# Substitutions in a minibinder against peptide deformylase

Target, peptide deformylase from Candidatus Magasanikbacteria: MARLPIITLPNPKLRNPSATVDPAALRTKTIQTLIADMIPTMYVSDGIGIAAPQVGHNVQICVVGKAALPKGKYAIDGIDPSQDLVLVNPTWEKTSRKTSWDTEGCLSVPKTYGKVKRFLHITVEALGRDGRTLSFDASHFFARVIQHEVDHLNGILFIDKAKDIYTVDKEEENQNENSTLTI

Starting binder, 67 residues: MDNFDELMKDPKEFVFKQLKKLYPNKSDEELQEMLDKHAEKVKKLFEEGKVDQFEAQDLLSELANVI

Modelled complex:
């Protein structure tokens, strides 16, 4: 069951830069309850990621769903691929110039899709939910989701970067659009 | 070598949910059949060493992409 309402355009909270979370504040019940509520909100909406601005909180917190996490020989030390990944105060930098285009959608921009160019390989620095430092490389879909969610934390929506933007209504969704990923 | 079915279990569940959004008038059985057929093609490429884990997930996700 969704725990928090999703903020959609034109709500200005989506455009406000998110505040850095003090590590001491991260341990508070307020922040931990927000994180705990963001996760089911993501799943009820069938998303693969969610950022705190999308639920009306302009703090530097996002979640990457476990379906996007690398496993097996590419599993990352300190990241349990059976759990959704919480990133606090995340930053990333490209590790190569390689990019790819893929279709993105967003819970906060309903019925809207577009092709977005993202870096294929990045390095990420963040705090985990428990306040420990995370430092890792991300590639492909995992990297795409992180770039999308971190953009939210900077008041940037995928439509700011997308080409071939289109909208669908329910009749068109039923008939022709068969490849959309809600990030 | 990692097992494709274990690696792609969660990605397949996510893709299935996206397919339900795209085709709300198709039954779950029809959508699961679409996904299984596509996943079997990707699995063959992965087992033959033609794609890695990341490329395999990219290919699975394309089933939910626009045509």
């Amino acid at each position: 069951m969704a725990r928090l309402p999703i903020i959609t355009l034109p709500n200005p909270k989506l455009r406000n830069p998110s505040a850095t979370v003090d590590p001491a504040a991260l341990r508070t019940k307020t922040i931990q309850t927000l994180i705990a509520d963001m996760i089911p909100t993501m799943y009820v909406s069938d998303g693969i990621g969610i950022a705190a601005p999308q639920v009306g909180h302009n703090v530097q917190i996002c979640v990457v769903g476990k379906a996007a996490l690398p496993k097996g020989k590419y599993a990352i030390d300190g990241i349990d691929p059976s759990q959704d990944l919480v990133l606090v105060n995340p930053t990333w930098e490209k590790t190569s110039r390689k990019t790819s285009w893929d279709t993105e959608g967003c819970l906060s921009v309903p019925k809207t899709y577009g092709k977005v160019k993202r870096f294929l390989h990045i390095t990420v620095e963040a705090l985990g939910r428990d306040g420990r430092t995370l430092s890792f490389d991300a590639s492909h879909f995992f990297a795409r989701v992180i770039q999308h969610e971190v953009d939210h934390l900077n008041g940037i929506l995928f439509i700011d970067k997308a080409k071939d933007i289109y909208t669908v209504d329910k009749e068109e969704e039923n008939q022709n659009e068969n490849s959309t990923l809600t990030i | 070598m990692d097992n494709f079915d274990e690696l792609m279990k969660d990605p397949k569940e996510f893709v299935f949910k996206q397919l339900k959004k795209l085709y709300p008038n198709k039954s779950d059985e029809e959508l699961q059949e679409m996904l299984d057929k596509h996943a079997e093609k990707v699995k063959k490429l992965f087992e033959e060493g033609k794609v890695d884990q990341f490329e395999a997930q990219d290919l699975l996700s394309e089933l939910a992409n626009v045509i």

The site included target residues S45 to I48, K66 to Y74, and H140 and F141. The binder's first helix lay against target D46, I48 and A67, while its third met P70, Y74 and H140. Structures and effects on binding were computational judgments, drawn from a model's assessment of the predicted interface rather than from measurement.

## D to I at position 52, F to Q at 54, I to Y at 67

Binder F54 rested against target P70, Y74 and H140, D52 grazed Y74, and I67 had no stable contact. The mutant ranked far worse than the starting baseline and could not be placed reliably. Losing an aromatic ring among three target rings was a plausible cause, though not an isolated one.

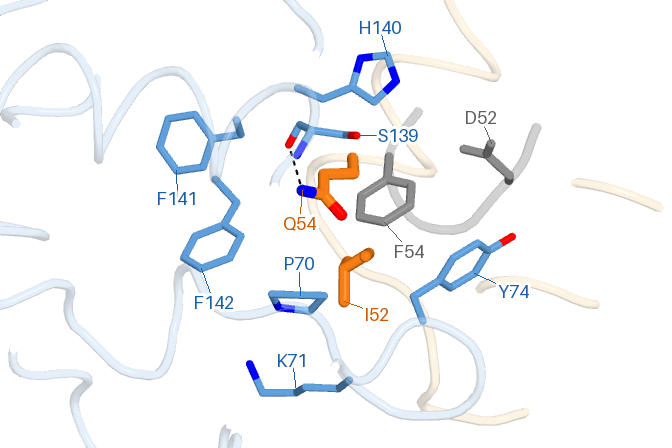
F to Q at position 54 and D to I at 52 near target P70, Y74 and H140, with old side chains gray, new ones orange and target residues blue. Dashes in these pictures mark polar contacts in a single prediction; the text goes by what most predictions agree on, which may be fewer bonds.

## D to E at position 52, A to T at 64

Binder A64 shared a backbone hydrogen bond with target S179, and D52 lightly touched target Y74. The pair was predicted to destabilize the complex greatly, leaving its geometry uncertain. Threonine, branched near the backbone, may have suited the third helix poorly.

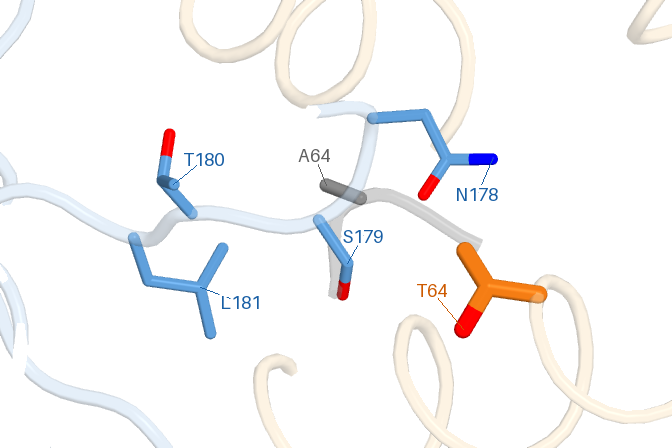
A to T at position 64, overlaid on the baseline pose near target S179.

## F to A at position 14, D to R at 52, L to M at 63

Binder F14 lay against target I48 and L181, D52 skimmed target Y74, and L63 made no lasting contact. This mutant ranked far worse, with no dependable placement. Alanine may have left a gap where the ring had covered nonpolar surface.

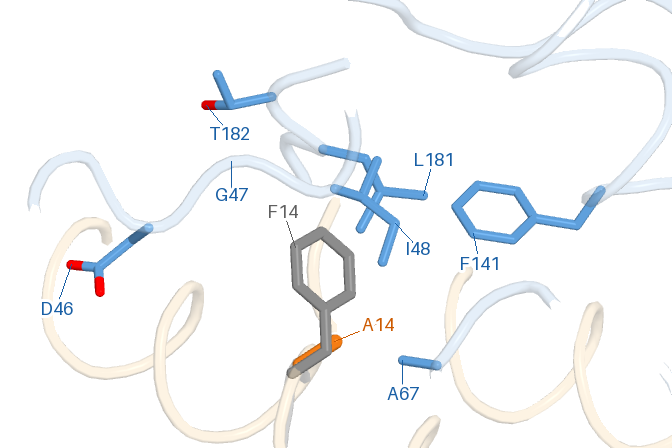
F to A at position 14, overlaid on the baseline pose near target I48 and L181.

## E to D at position 55, L to E at 63, I to V at 67

Of these binder residues, only E55 reached the target, brushing H140. Strong destabilization was predicted, and no clear binding mode emerged. The original contacts did not explain so large a loss.

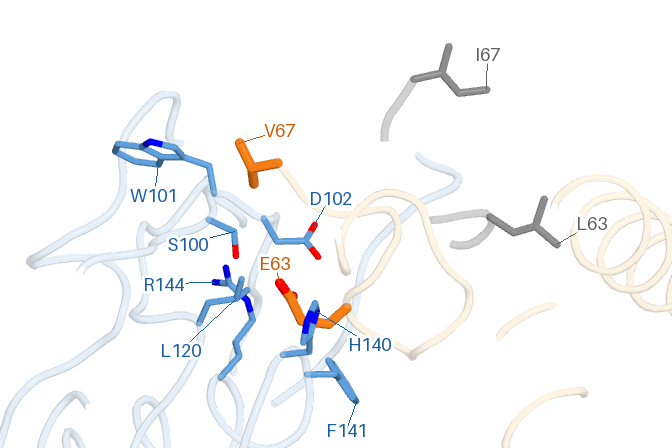
L to E at position 63 and I to V at 67, overlaid on the baseline pose near target D102, H140 and F141.

## F to Y at position 14, L to I at 22, Y to F at 23

Binder F14 covered target I48 and L181, L22 met E177 and T180, and Y23 grazed N174. The mutant ranked far worse and its position was unresolved. A hydroxyl at position 14 may have fitted the nonpolar surroundings badly, although the other substitutions could have contributed.

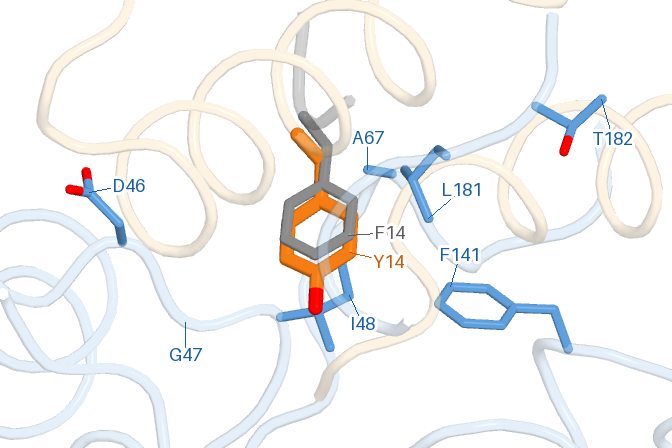
F to Y at position 14 beside target I48 and L181.

## K to G at position 17, Q to H at 18, E to I at 62

Binder K17 leaned on target D46, while Q18 hydrogen-bonded to that residue's backbone and touched target L181. Binder E62 had no regular partner. Together the substitutions were predicted to destabilize the complex severely, and no reliable arrangement was found. Glycine may have loosened the first helix just as both side chains facing D46 were replaced.

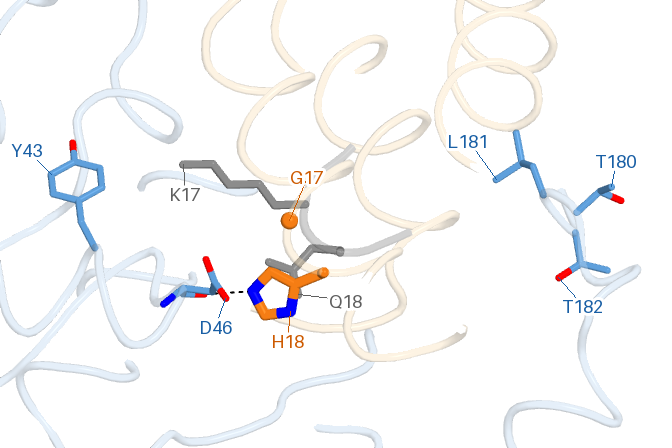
Q to H at position 18 and K to G at 17 near target D46 and L181.

## Y to F at position 23, F to E at 54, V to I at 66

Binder F54 sat among target P70, Y74 and H140, whereas Y23 and V66 only skimmed target N174 and E177, respectively. The result ranked far worse, without a trustworthy model of the complex. A charged carboxylate was probably a poor replacement for the ring.

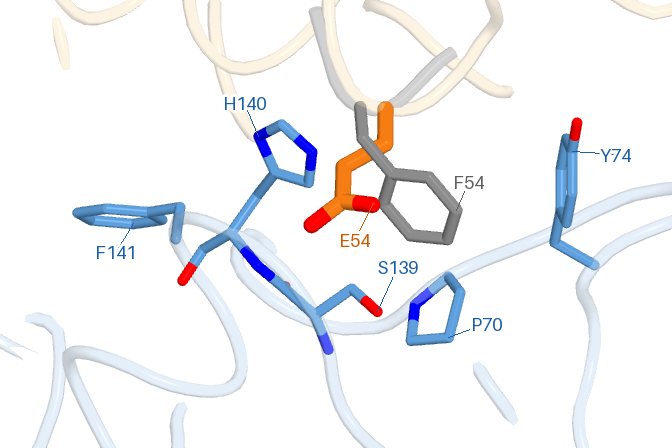
F to E at position 54, overlaid on the baseline pose near target P70, Y74 and H140.

## F to Y at position 54, L to I at 63

Binder F54 contacted target P70, Y74 and H140, and L63 had no consistent contact. The ranking was essentially unchanged, so the starting design remained the baseline. Binder Y54 kept those partners and added target S139, D52 gained a hydrogen bond to target Y74, and I63 stayed uninvolved. Retaining a six-membered ring apparently preserved the packing.

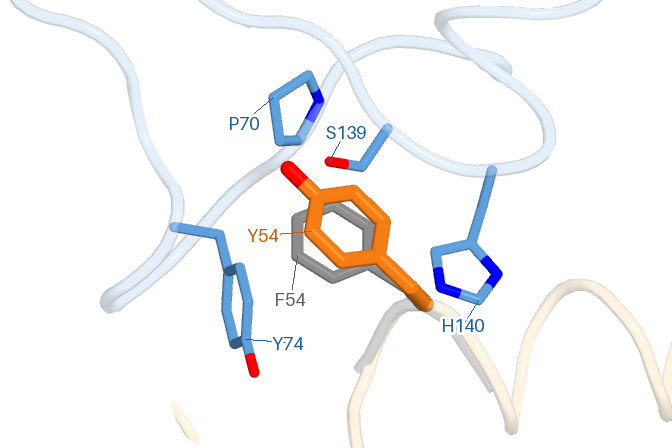
F to Y at position 54 among target P70, Y74, S139 and H140.

## F to Y at position 14, Y to F at 23, D to N at 58

Binder D58 hydrogen-bonded to target H140, F14 met I48 and L181, and Y23 brushed N174. This combination was predicted to destabilize the complex greatly, and its contacts could not be assigned. Neutral asparagine may have partnered histidine less well, but the other two substitutions had also appeared in an earlier, much poorer mutant.

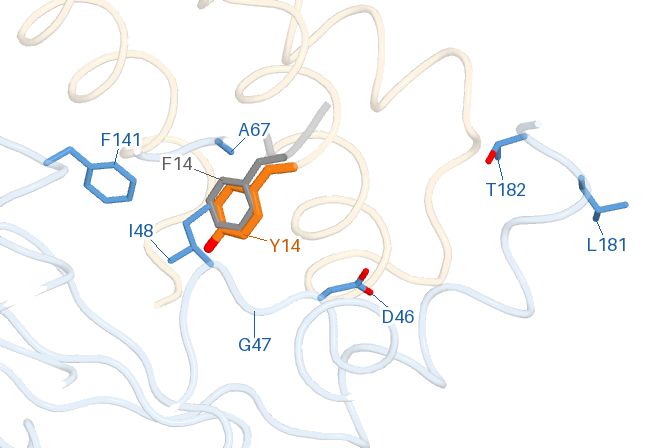
F to Y at position 14 near target I48, F141 and L181.

## F to V at position 14, N to S at 25, D to M at 52

Binder F14 pressed against target I48 and L181, while N25 and D52 had marginal contacts with target N174 and Y74. The mutant ranked far worse, with no settled orientation. Valine may have been too short to replace the ring.

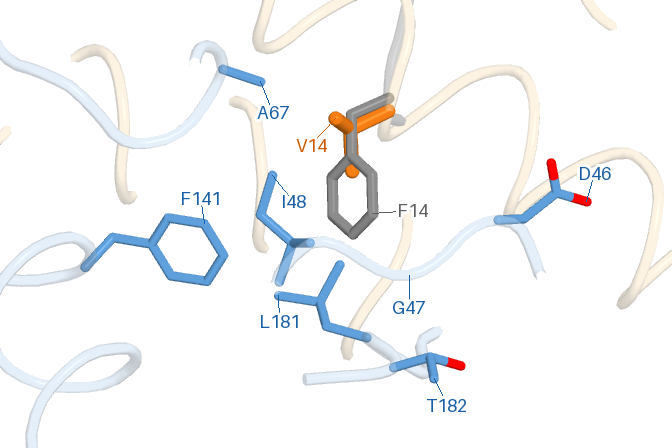
F to V at position 14, overlaid on the baseline pose near target I48 and L181.

## P to M at position 11, V to Y at 66

Binder P11, in the first helix, just reached target A67, and V66 grazed target E177. These substitutions were predicted to stabilize the complex greatly, and the mutant became the baseline.

The binder shifted, with M11 against target F141 and Y66 skimming target T103 and G105. Binder S61 also met F141, D58 hydrogen-bonded to its backbone, and F14 reached target G47. Replacing proline may have improved the helix while supplying a longer nonpolar side chain, although neither substitution was tested alone.

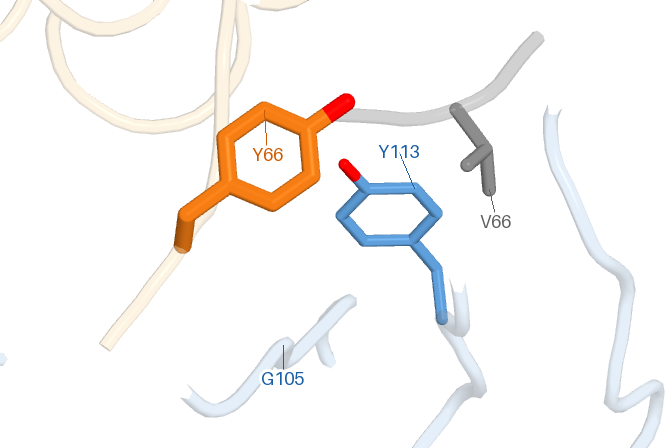
V to Y at position 66 near target G105 and Y113, with the old binder overlaid on the new pose.

## D to E at position 2, M to F at 11, Y to I at 66

Binder D2 touched target G72 and hydrogen-bonded to the K73 backbone. Binder M11 lay on target F141, and Y66 brushed T103 and G105. The mutant ranked better, and all three substitutions entered the baseline.

Binder E2 kept the earlier contacts and added packing against K73, F11 stayed on F141, and I66 had no stable partner. Binder F14 gained contact with target F141, and D52 with Y74. Binder D10 lost target K66, while Q57 lost its packing and D58 its hydrogen bond with F141. An aromatic cluster around F141 and the longer reach of glutamate may have outweighed those losses.

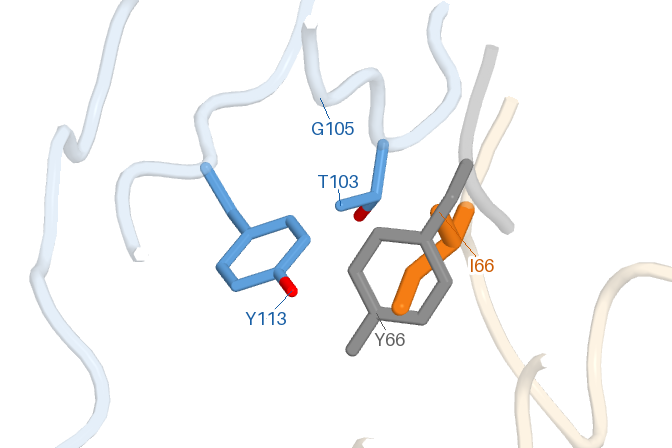
Y to I at position 66 near target T103, G105 and Y113.

## F to E at position 14, Q to N at 57, N to D at 65

In this baseline, binder F14 bridged target I48 and F141, Q57 hydrogen-bonded to the A67 backbone, and N65 touched T103. A large destabilization was predicted.

Binder E14 met target I48 and A67 but not F141, and the shorter N57 lost the hydrogen bond. Binder D65 added contact with target Y113 and a hydrogen bond to Y166. These and other gains apparently could not offset a charge beside nonpolar surface and the missing backbone bond.

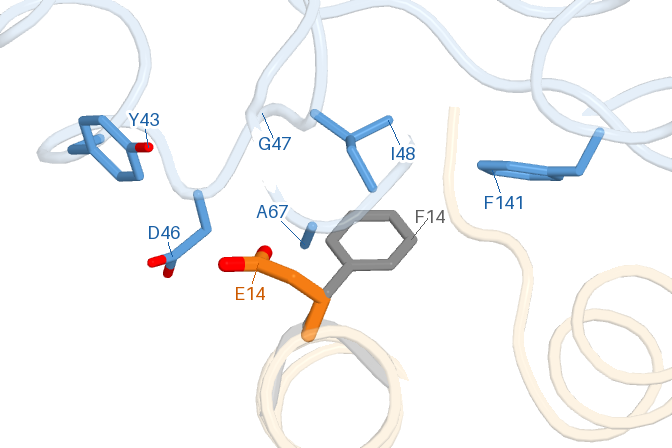
F to E at position 14 near target I48, A67 and F141.

## F to I at position 14, Q to N at 18

Binder F14 spanned target I48 and F141, and Q18 hydrogen-bonded to the target D46 backbone. This mutant ranked worse than the baseline. Binder I14 retained only I48 and N18 scarcely reached D46, although D58 regained its bond to the F141 backbone. Both replacements kept their broad chemistry but probably lacked the reach.

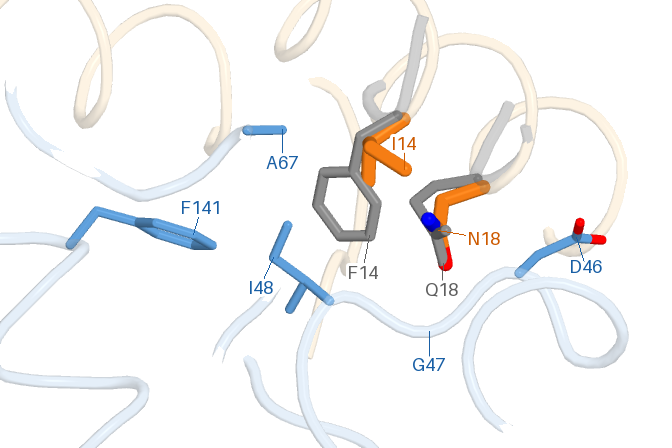
F to I at position 14 and Q to N at 18 near target D46, I48 and F141.

## E to R at position 2, F to W at 54

Binder E2 engaged target G72 and K73, and F54 nestled against P70, Y74 and H140. The substitutions were predicted to destabilize the complex and were not kept.

The binder moved, and W54 added target S139 and F142 while Q57 regained F141. However, binder R2 had no lasting contact and D52 left Y74. Arginine may have been repelled by the target's lysine-rich loop, or the larger ring may have displaced the binder.

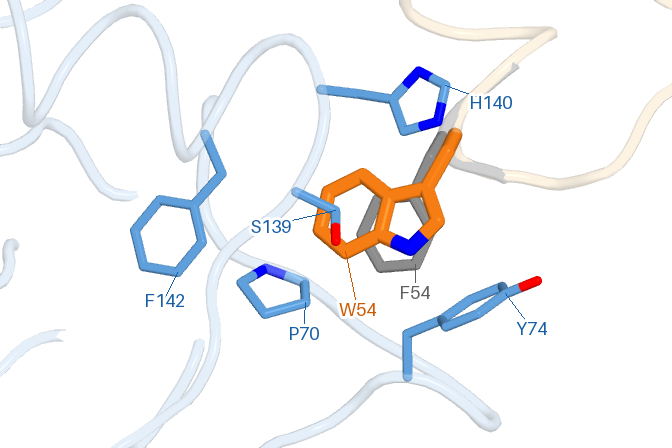
F to W at position 54 among target P70, Y74, S139, H140 and F142.

## The final design and the target's preferences

The best design ranked far better than the start. Its net substitutions were D to E at position 2, P to F at 11 and V to I at 66, and its interface was predicted with confidence.

Final sequence: MENFDELMKDFKEFVFKQLKKLYPNKSDEELQEMLDKHAEKVKKLFEEGKVDQFEAQDLLSELANII

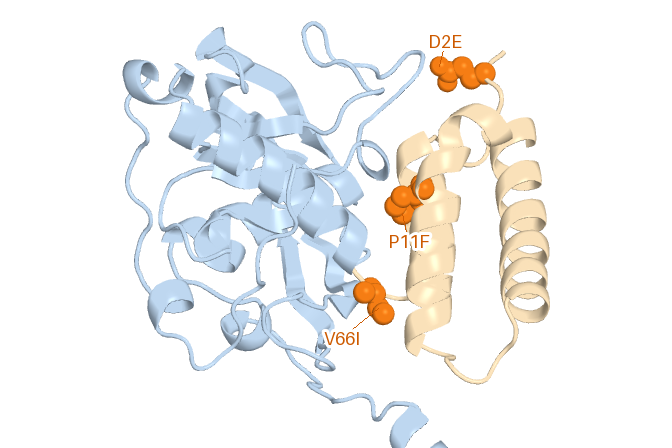
The final complex, with the target pale blue, the binder pale orange and side chains that differ from the start as orange spheres.

The predictions favored aromatic packing in two places: binder F11 and F14 around target F141, with F14 also covering I48, and phenylalanine or tyrosine at binder position 54 against P70, Y74 and H140. Around these, they favored polar side chains long enough to reach the target backbone. Binder E2, Q18, K21, Q53 and Q57 bonded to target K73, D46, S45, K71 and A67, respectively, while binder D58 paired with target H140.

The predictions argued against proline at binder position 11, replacing F14, glutamine or glutamate at 54, shortening Q18 or Q57, and a positive charge at 2. Every mutant combined substitutions, so each of these preferences remained an inference.